The target was a PaaI family thioesterase from Thermomonosporaceae. Its site was a stretch of β-strands and adjoining loops, with acidic and basic side chains set among a few hydrophobic ones, and the binder was a nanobody. All structures and outcomes were computed, with effects on binding predicted by scoring modelled interfaces.

Target sequence: MSGVTVKPEEILRDNFAPWVLELGLVPEEVGEDGAVLRLPWSERLAREGGALSGQALMAAADTTVVIAVSAAKGAFVPMTTVQLSTSFQRPVVGRDVLVHARLTKLGRTLAFAEIDMTADSKIVAHATAVYAIIG

Starting nanobody: QVQLVESGGGLVQPRGSLRLSCAASGFTSTFRLMSWYRQAPGKEREMVSTIFNYLGYTNYSDSVKGRFTISRDNAKNTVYLHMNSLKPEDTAVYYCNADDVFDDPWGQGTQVTVSS

This is the structural model for those sequences.
């Protein structure tokens, strides 16, 4: 328990818009270097054709990085997304997605992350992100 | 080009143990995702265990949970499958797989046989 005292479920519940909460993200692991959250499959998140929407994947990635940064700082910190660039590489149908956010640099005012999203033990999407830490 | 070589298979008695190794070569950075799969005669290849390299997150099929452990040694660019409490139904060819967005290599496999 060396340095990770946040409760990610509480951060999710207390600090995000209701539609983000409707993603139903489940924390799997949270540490000083990053976080893994699970995006449960839901037909509500599928686009025409049945595959999971890119918007859901991007929202899950963005949210997971906020959890990772907050855990590394020891408490929720306000931040603004500066950049999120996502490549969608395999469609997802009927499977949960694991969102693996790794902090590649965490400074006083900027956080840099790389995100790999997996389903069925395969990478389905990859993102890079930059966040401005406010306050 | 990435090459994966499995080793450590063999014949073992029920409730015995084995450690499989998957050595990666031809790669200049750490794999993002490494998995073990197995294929018994007449059956489809099935996932056994996966490790996400950067954060060390691991996943297991229900049939092996509590008995198998996946681990890695990044210095040796090697992934292990520690198999305990082996059963005859674990008899299969075990394959290592890596996934790195642009390349999805497979090893040639190593035979595990659990006598009954």
């Amino acid at each position: 328990m060396s340095g990770v005292t946040v409760k990610p479920e509480e951060i999710l519940r207390d600090n995000f818009a209701p539609w983000v909460l409707e993603l139903g993200l489940v924390p799997e692991e949270v540490g000083e270097d990053g976080a893994v959250l699970r995006l449960p499959w839901s037909e509500r998140l599928a686009r025409e054709g049945g595959a999971l929407s890119g918007q859901a994947l991007m929202a899950a990635a963005d949210t997971t990085v906020v959890i990772a940064v907050s855990a590394a700082k020891g408490a929720f910190v306000p931040m603004t997304t500066v950049q999120l660039s996502t490549s969608f590489q395999r469609p997802v149908v009927g499977r949960d997605v694991l969102v693996h956010a790794r902090l590649t640099k965490l400074g006083r005012t900027l956080a840099f992350a790389e995100i790999d999203m997996t389903a069925d033990s395969k990478i389905v999407a990859h993102a890079t992100a930059v966040y401005a830490i406010i306050g | 080009q990435v090459q994966l070589v499995e080793s450590g298979g063999g014949l073992v008695q029920p409730r015995g143990s084995l450690r499989l190794s998957c050595a990666a070569s031809g790669f200049t950075s750490t794999f993002r995702l490494m998995s073990w799969y197995r294929q018994a005669p007449g059956k489809e290849r099935e996932m056994v265990s996966t490790i996400f390299n950067y954060l060390g997150y691991t996943n297991y099929s229900d049939s092996v949970k509590g008995r198998f452990t996946i681990s890695r040694d990044n210095a040796k660019n090697t992934v292990y499958l520690h198999m305990n409490s082996l059963k005859p139904e674990d008899t299969a060819v075990y394959y290592c797989n890596a996934d790195d967005v642009f390349d999805d290599p497979w090893g040639q496999g190593t035979q595990v046989t659990v006598s009954s």

Residues are numbered sequentially along each chain, without an antibody numbering scheme, and every mutation is in the binder. Initially, CDR1 residue R32 paired with target D116, while L33 lay against target S121, K122 and I123. In CDR2, F52, L55 and Y57 gathered around target H100. In CDR3, D99 and D104 formed salt bridges to target R90, with D104 also reaching target K122.

The first candidate, Y54F/N97Y, was inferior to the starting design by the score. F54 kept the tyrosine's contact with target R102, but Y97 hydrogen-bonded to target R90 instead of K122, and binder D104 lost its salt bridge to R90. The larger residue may have disturbed this polar network.

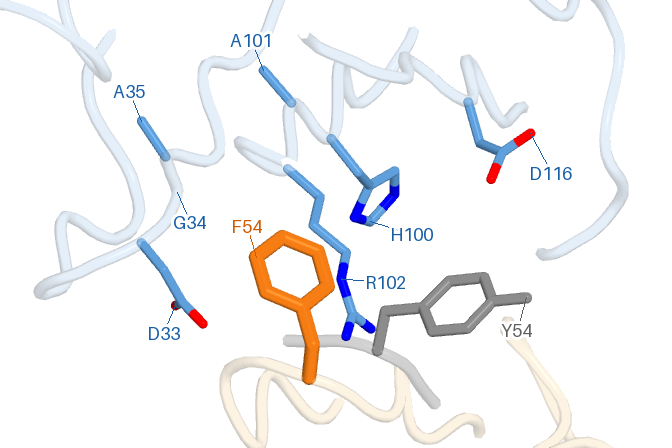
Y54F near target G34 and R102, with the old side chain gray, the new one orange and target residues blue. Dashes in these pictures mark polar contacts in a single prediction; the text counts only contacts that most of the models share.

F52G/N97A was far inferior by the score, and no reliable binding pose emerged. It removed both a ring resting on target H100 and D116 and an amide bonded to target K122. Either loss could have mattered.

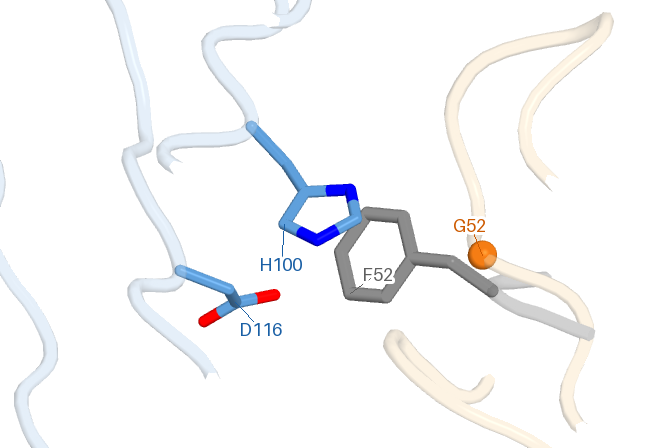
F52G beside target H100 and D116.

D104S, in CDR3, scored as superior and became the current lead. The aspartate's salt bridges to target R90 and K122 gave way to a serine that only grazed R90, while binder L33 gained contact with target T118. These contacts do not readily explain the gain, though exposed salt bridges often contribute little once the cost of shedding water is paid.

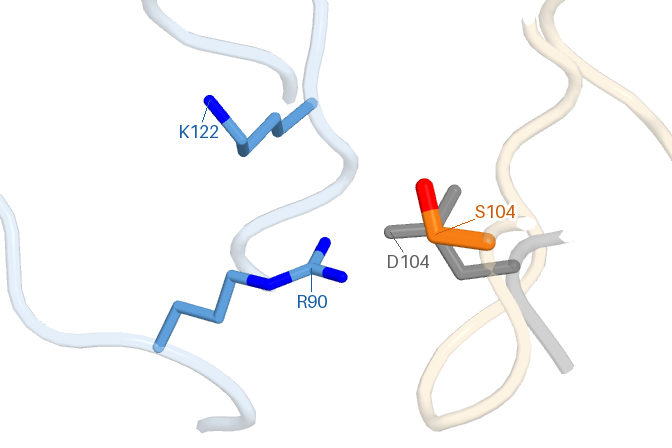
D104S with target R90 and K122.

Against this lead, T50Y/D99N/S104W was far inferior by the score and could not be placed with confidence. It neutralized the aspartate paired with target R90 and put large rings where small residues had met target S121 and R90. Lost charge pairing and crowding were both plausible causes.

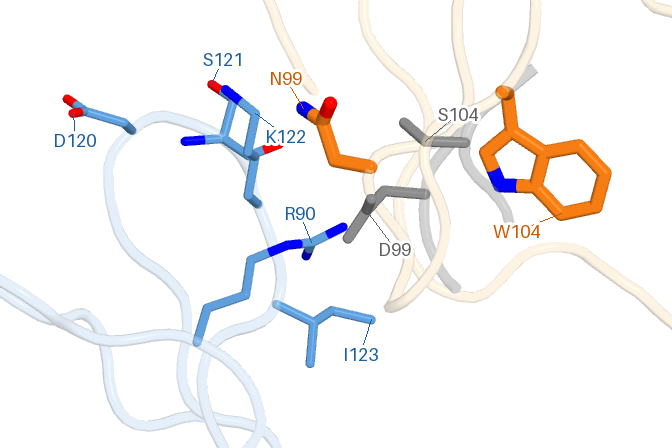
D99N and S104W, overlaid on the earlier design's pose, near target R90, K122 and I123.

The score rated Y54T/L55N/S104G inferior. T54 still touched target R102, but N55 offered a hydrogen bond to target H100 in place of leucine's packing on H100 and R102. G104 made no stable contact. A new salt bridge from binder D103 to target R90 apparently did not make up for the reduced packing.

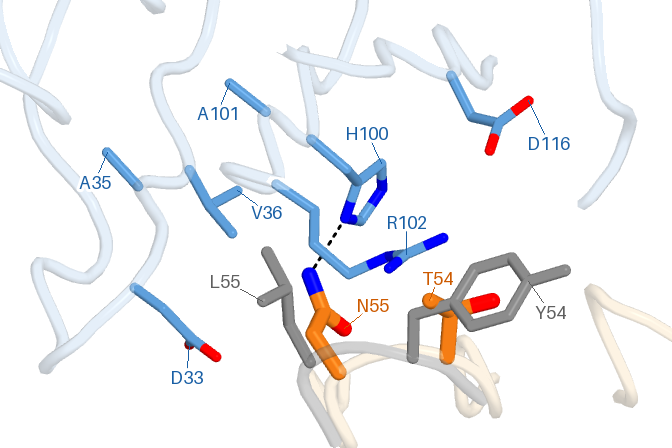
L55N and Y54T near target H100 and R102.

R32K/Y54D was about level with the current lead by the score and was not kept. Lysine preserved the salt bridge to target D116 but lost arginine's contacts with target I123 and H126. D54 lay against target R102, yet also near the like-charged D116, so attraction and repulsion may have offset each other.

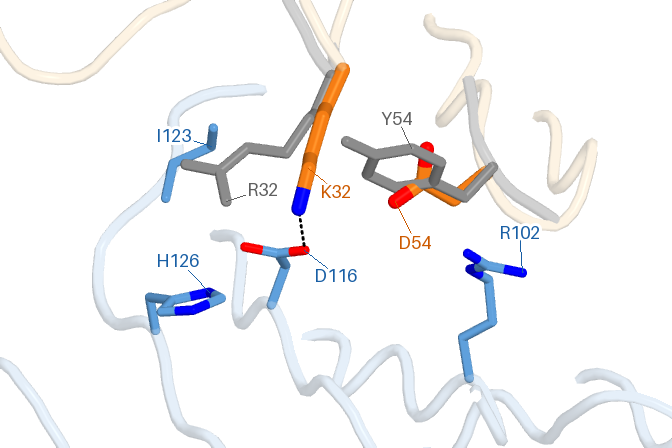
R32K and Y54D with target R102, D116, I123 and H126.

L33V/L55N/Y57R proved far inferior by the score. The shorter V33 no longer reached target T118 or K122, and N55 gave up the packing on target H100 and R102. R57 formed salt bridges with target E28 and E29 but abandoned tyrosine's contacts with target V36, L98 and H100. The new charge pairs seemed a poor exchange for so much close packing.

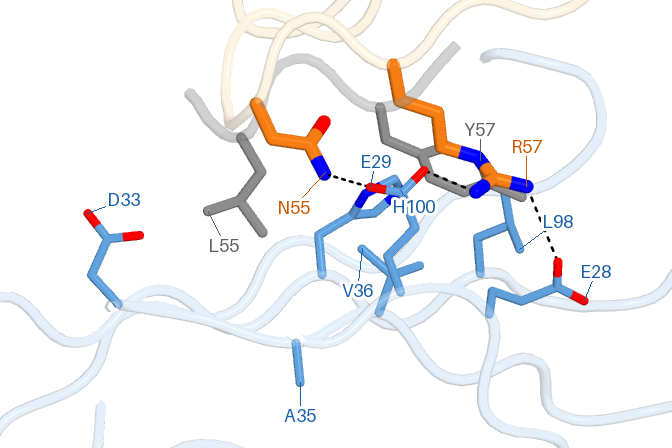
Y57R and L55N near target E28, E29, V36 and H100.

S35I/T50S/Y57R scored as far inferior, with no dependable pose. Besides removing the same tyrosine, it altered two residues facing target S121, enlarging one and trimming the other. The individual effects could not be separated.

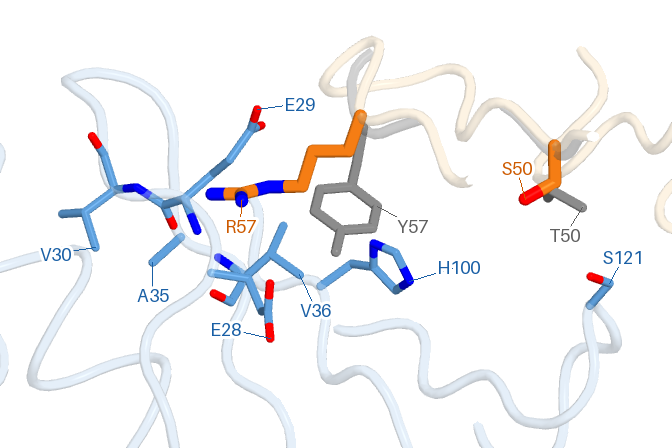
Y57R and T50S, overlaid on the earlier design's pose, near target E28, E29, H100 and S121.

For S35T/F52K, the score was far inferior and the binding mode unresolved. Lysine replaced the ring lying on target H100 and D116, and threonine added a branch near target S121. Although D116 was acidic, this part of the site may have needed nonpolar coverage more than another charge.

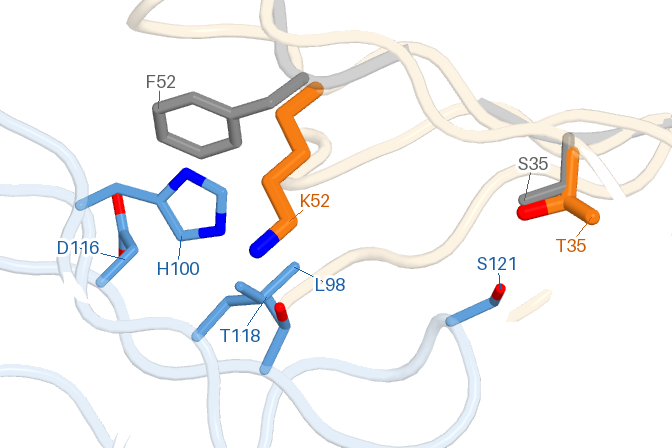
F52K and S35T, overlaid on the earlier design's pose, near target H100, D116 and S121.

S35N/Y54Q/V101G was superior by the score, and all three mutations passed into the current lead. Where serine had only brushed target S121, N35 hydrogen-bonded to its backbone, plausibly through the amide's longer reach. Q54 maintained contact with target R102. G101 surrendered valine's packing on target Q89, which binder F102 took over. No mutation could be credited alone.

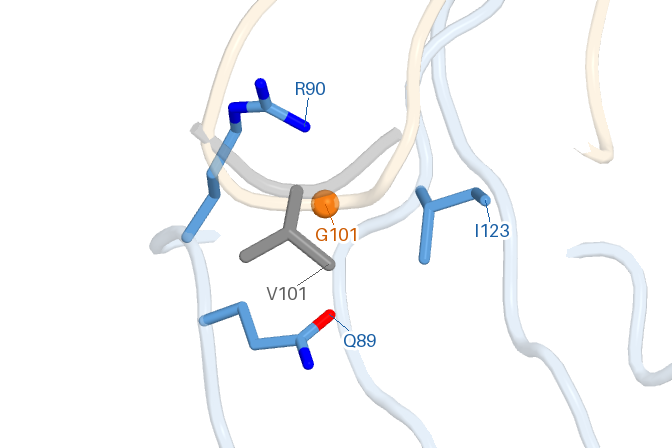
V101G with target Q89, R90 and I123.

By the score, R32K/L33K/G101Y was far inferior, and the model found no convincing pose. R32K had been tolerated in an earlier combination, so suspicion fell on the other two mutations. One put a charge in place of the leucine nestled against target T118 and S121 to I123, and the other placed a large ring in CDR3.

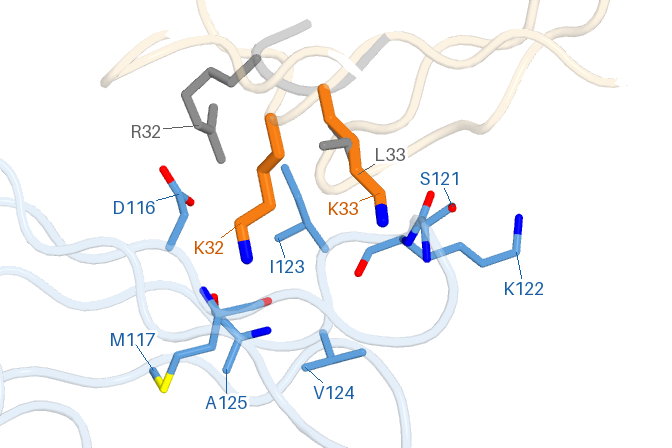
R32K and L33K, overlaid on the earlier design's pose, near target D116, K122 and I123.

L55P/G101R received an inferior score. Proline spread over target G34 to V36 and H100 to R102, and R101 reached target Q89, I123 and H126. However, binder R32 lost its salt bridge to target D116 and ended up near the positively charged target R102. That disruption may have outweighed the added packing.

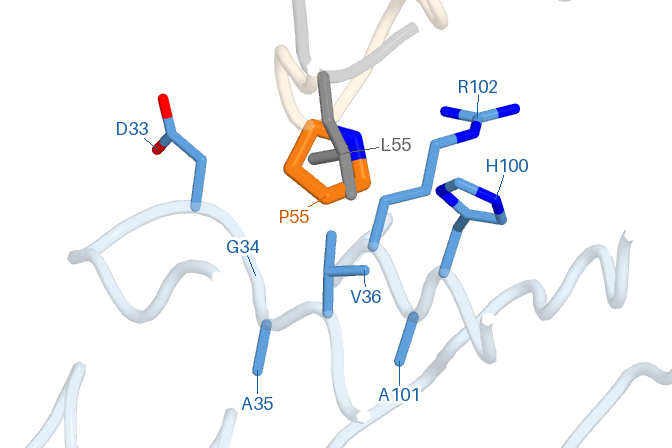
L55P against target G34, A35, V36, H100 and R102.

R32I/D100E/D103F came out far inferior by the score. I32 still touched target I123 but could not pair with target D116. In CDR3, E100 remained marginal, and F103 lost the aspartate's faint contact with target R90. The missing salt bridge was the likeliest cause, though it was not isolated.

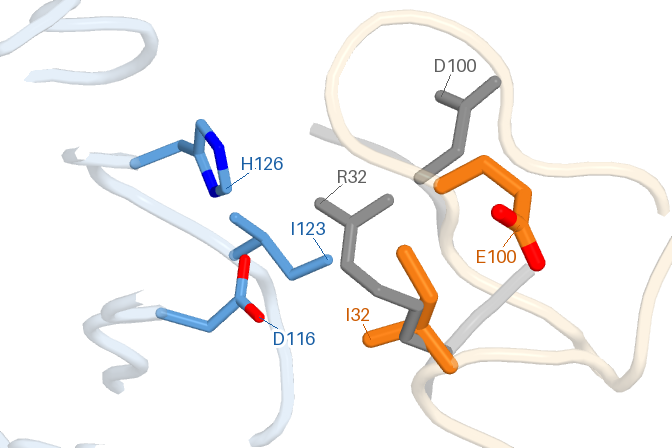
R32I and D100E near target D116, I123 and H126.

The CDR2 pair F52M/L55R scored as superior and was carried forward as the current lead. Flexible, nonpolar methionine kept the contacts with target H100 and D116 and extended to target T118, which binder L33 no longer touched. R55 gave up leucine's contact with target H100, but formed salt bridges with target E29 and D33 and a hydrogen bond to the backbone of target G34. Its long, positive side chain appeared well matched to this acidic edge.

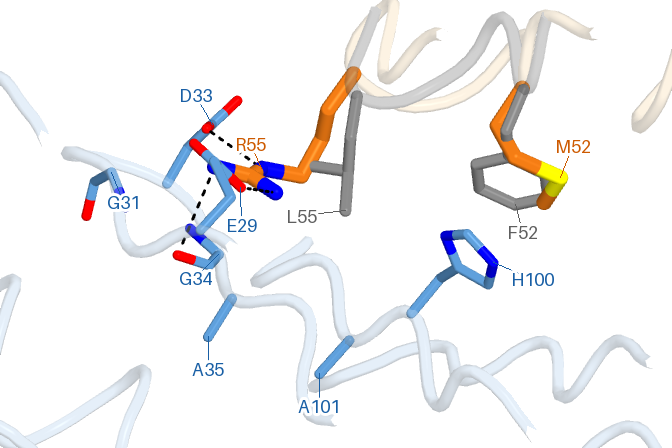
L55R and F52M near target E29, D33, G34 and H100.

N35S/R55L, which restored two original residues, was inferior by the score. The backbone hydrogen bonds to target S121 and G34 disappeared, as did the salt bridges to target E29 and D33, and binder M52 withdrew from target T118. This suggested that N35, R55 or both had been contributing.

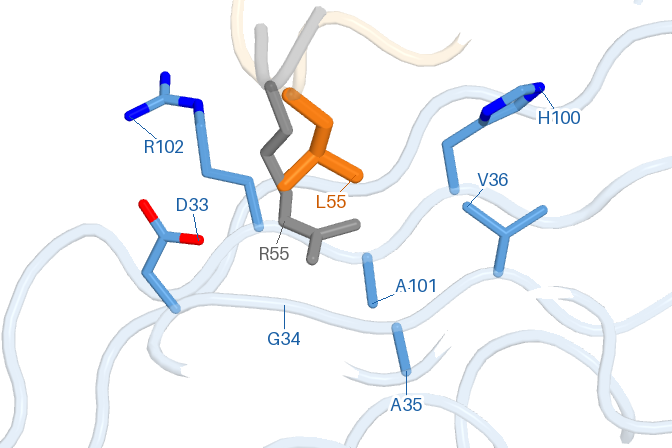
R55L near target D33, G34, H100 and R102.

The score placed Q54F/R55L/F102Y as inferior. F54 added packing on target D116, and Y102 added a hydrogen bond to target Q89. L55 still lay against target D33 and G34 but could not make arginine's polar bonds. Both candidates that restored this leucine had thus fallen behind, supporting a role for R55, although neither tested it alone.

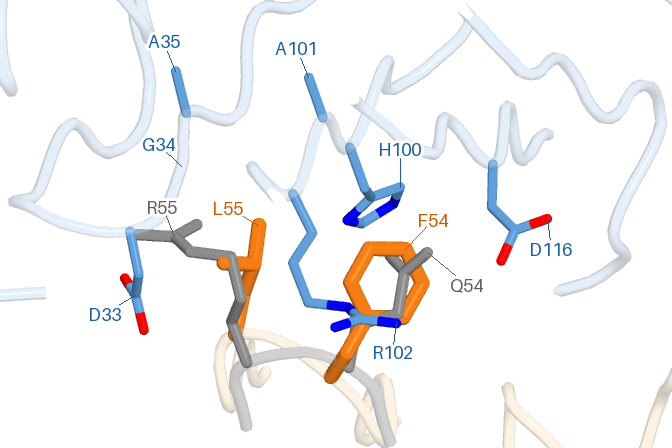
R55L and Q54F near target D33, G34, R102 and D116.

N35R/D100G/D103N was far inferior by the score and yielded no trustworthy pose. The two CDR3 aspartates had only skimmed target I123 and R90, whereas N35 had bonded to the backbone of target S121. Arginine may have been too long for that space, though changes in the loop's shape or charge could also have been responsible.

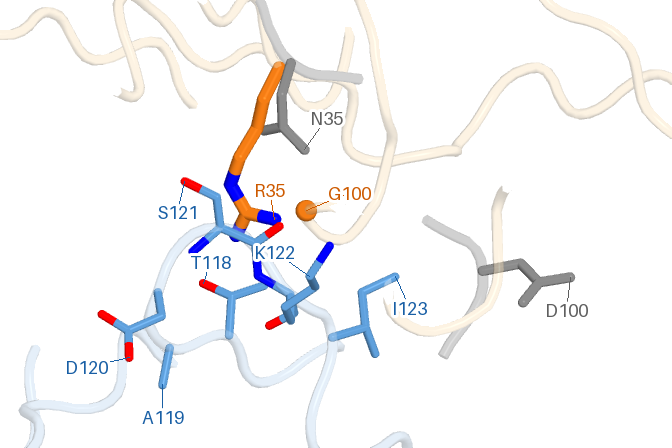
N35R and D100G, overlaid on the earlier design's pose, near target S121, K122 and I123.

The best design overall carried S35N/F52M/Y54Q/L55R/V101G/D104S. It was far superior to the starting nanobody by the score, and its interface was predicted with confidence.

Final nanobody: QVQLVESGGGLVQPRGSLRLSCAASGFTSTFRLMNWYRQAPGKEREMVSTIMNQRGYTNYSDSVKGRFTISRDNAKNTVYLHMNSLKPEDTAVYYCNADDGFDSPWGQGTQVTVSS

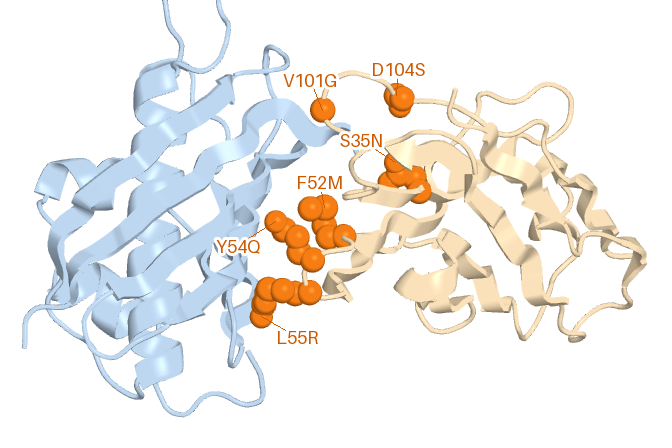
The final complex, with the target pale blue, the binder pale orange and side chains that differ from the start as orange spheres.

The predictions favored a nonpolar center flanked by well-placed polar bonds. In the binder, the center consisted of leucine at 33 against target S121 to I123, a sizeable nonpolar residue such as methionine at 52 over target H100, D116 and T118, and tyrosine at 57 on target E29, V36 and H100. Around it, the favored residues were a positive side chain at 32 for target D116, arginine at 55 for target E29 and D33, asparagine at 35 for the backbone of target S121, and aspartate at 99 for target R90. Binder position 54 kept its contact with target R102 through varied side chains, F102 covered target Q89, and small residues sufficed at 101 and 104, where serine was preferred to aspartate.

The predictions disfavored combinations that shrank or charged binder positions 33, 52 or 57, placed branched or very long side chains at 35, or broke the pairing with target D116. Most of these preferences were inferred from mutations made together, but new contacts repeatedly failed to improve predicted binding when established ones were lost along the way.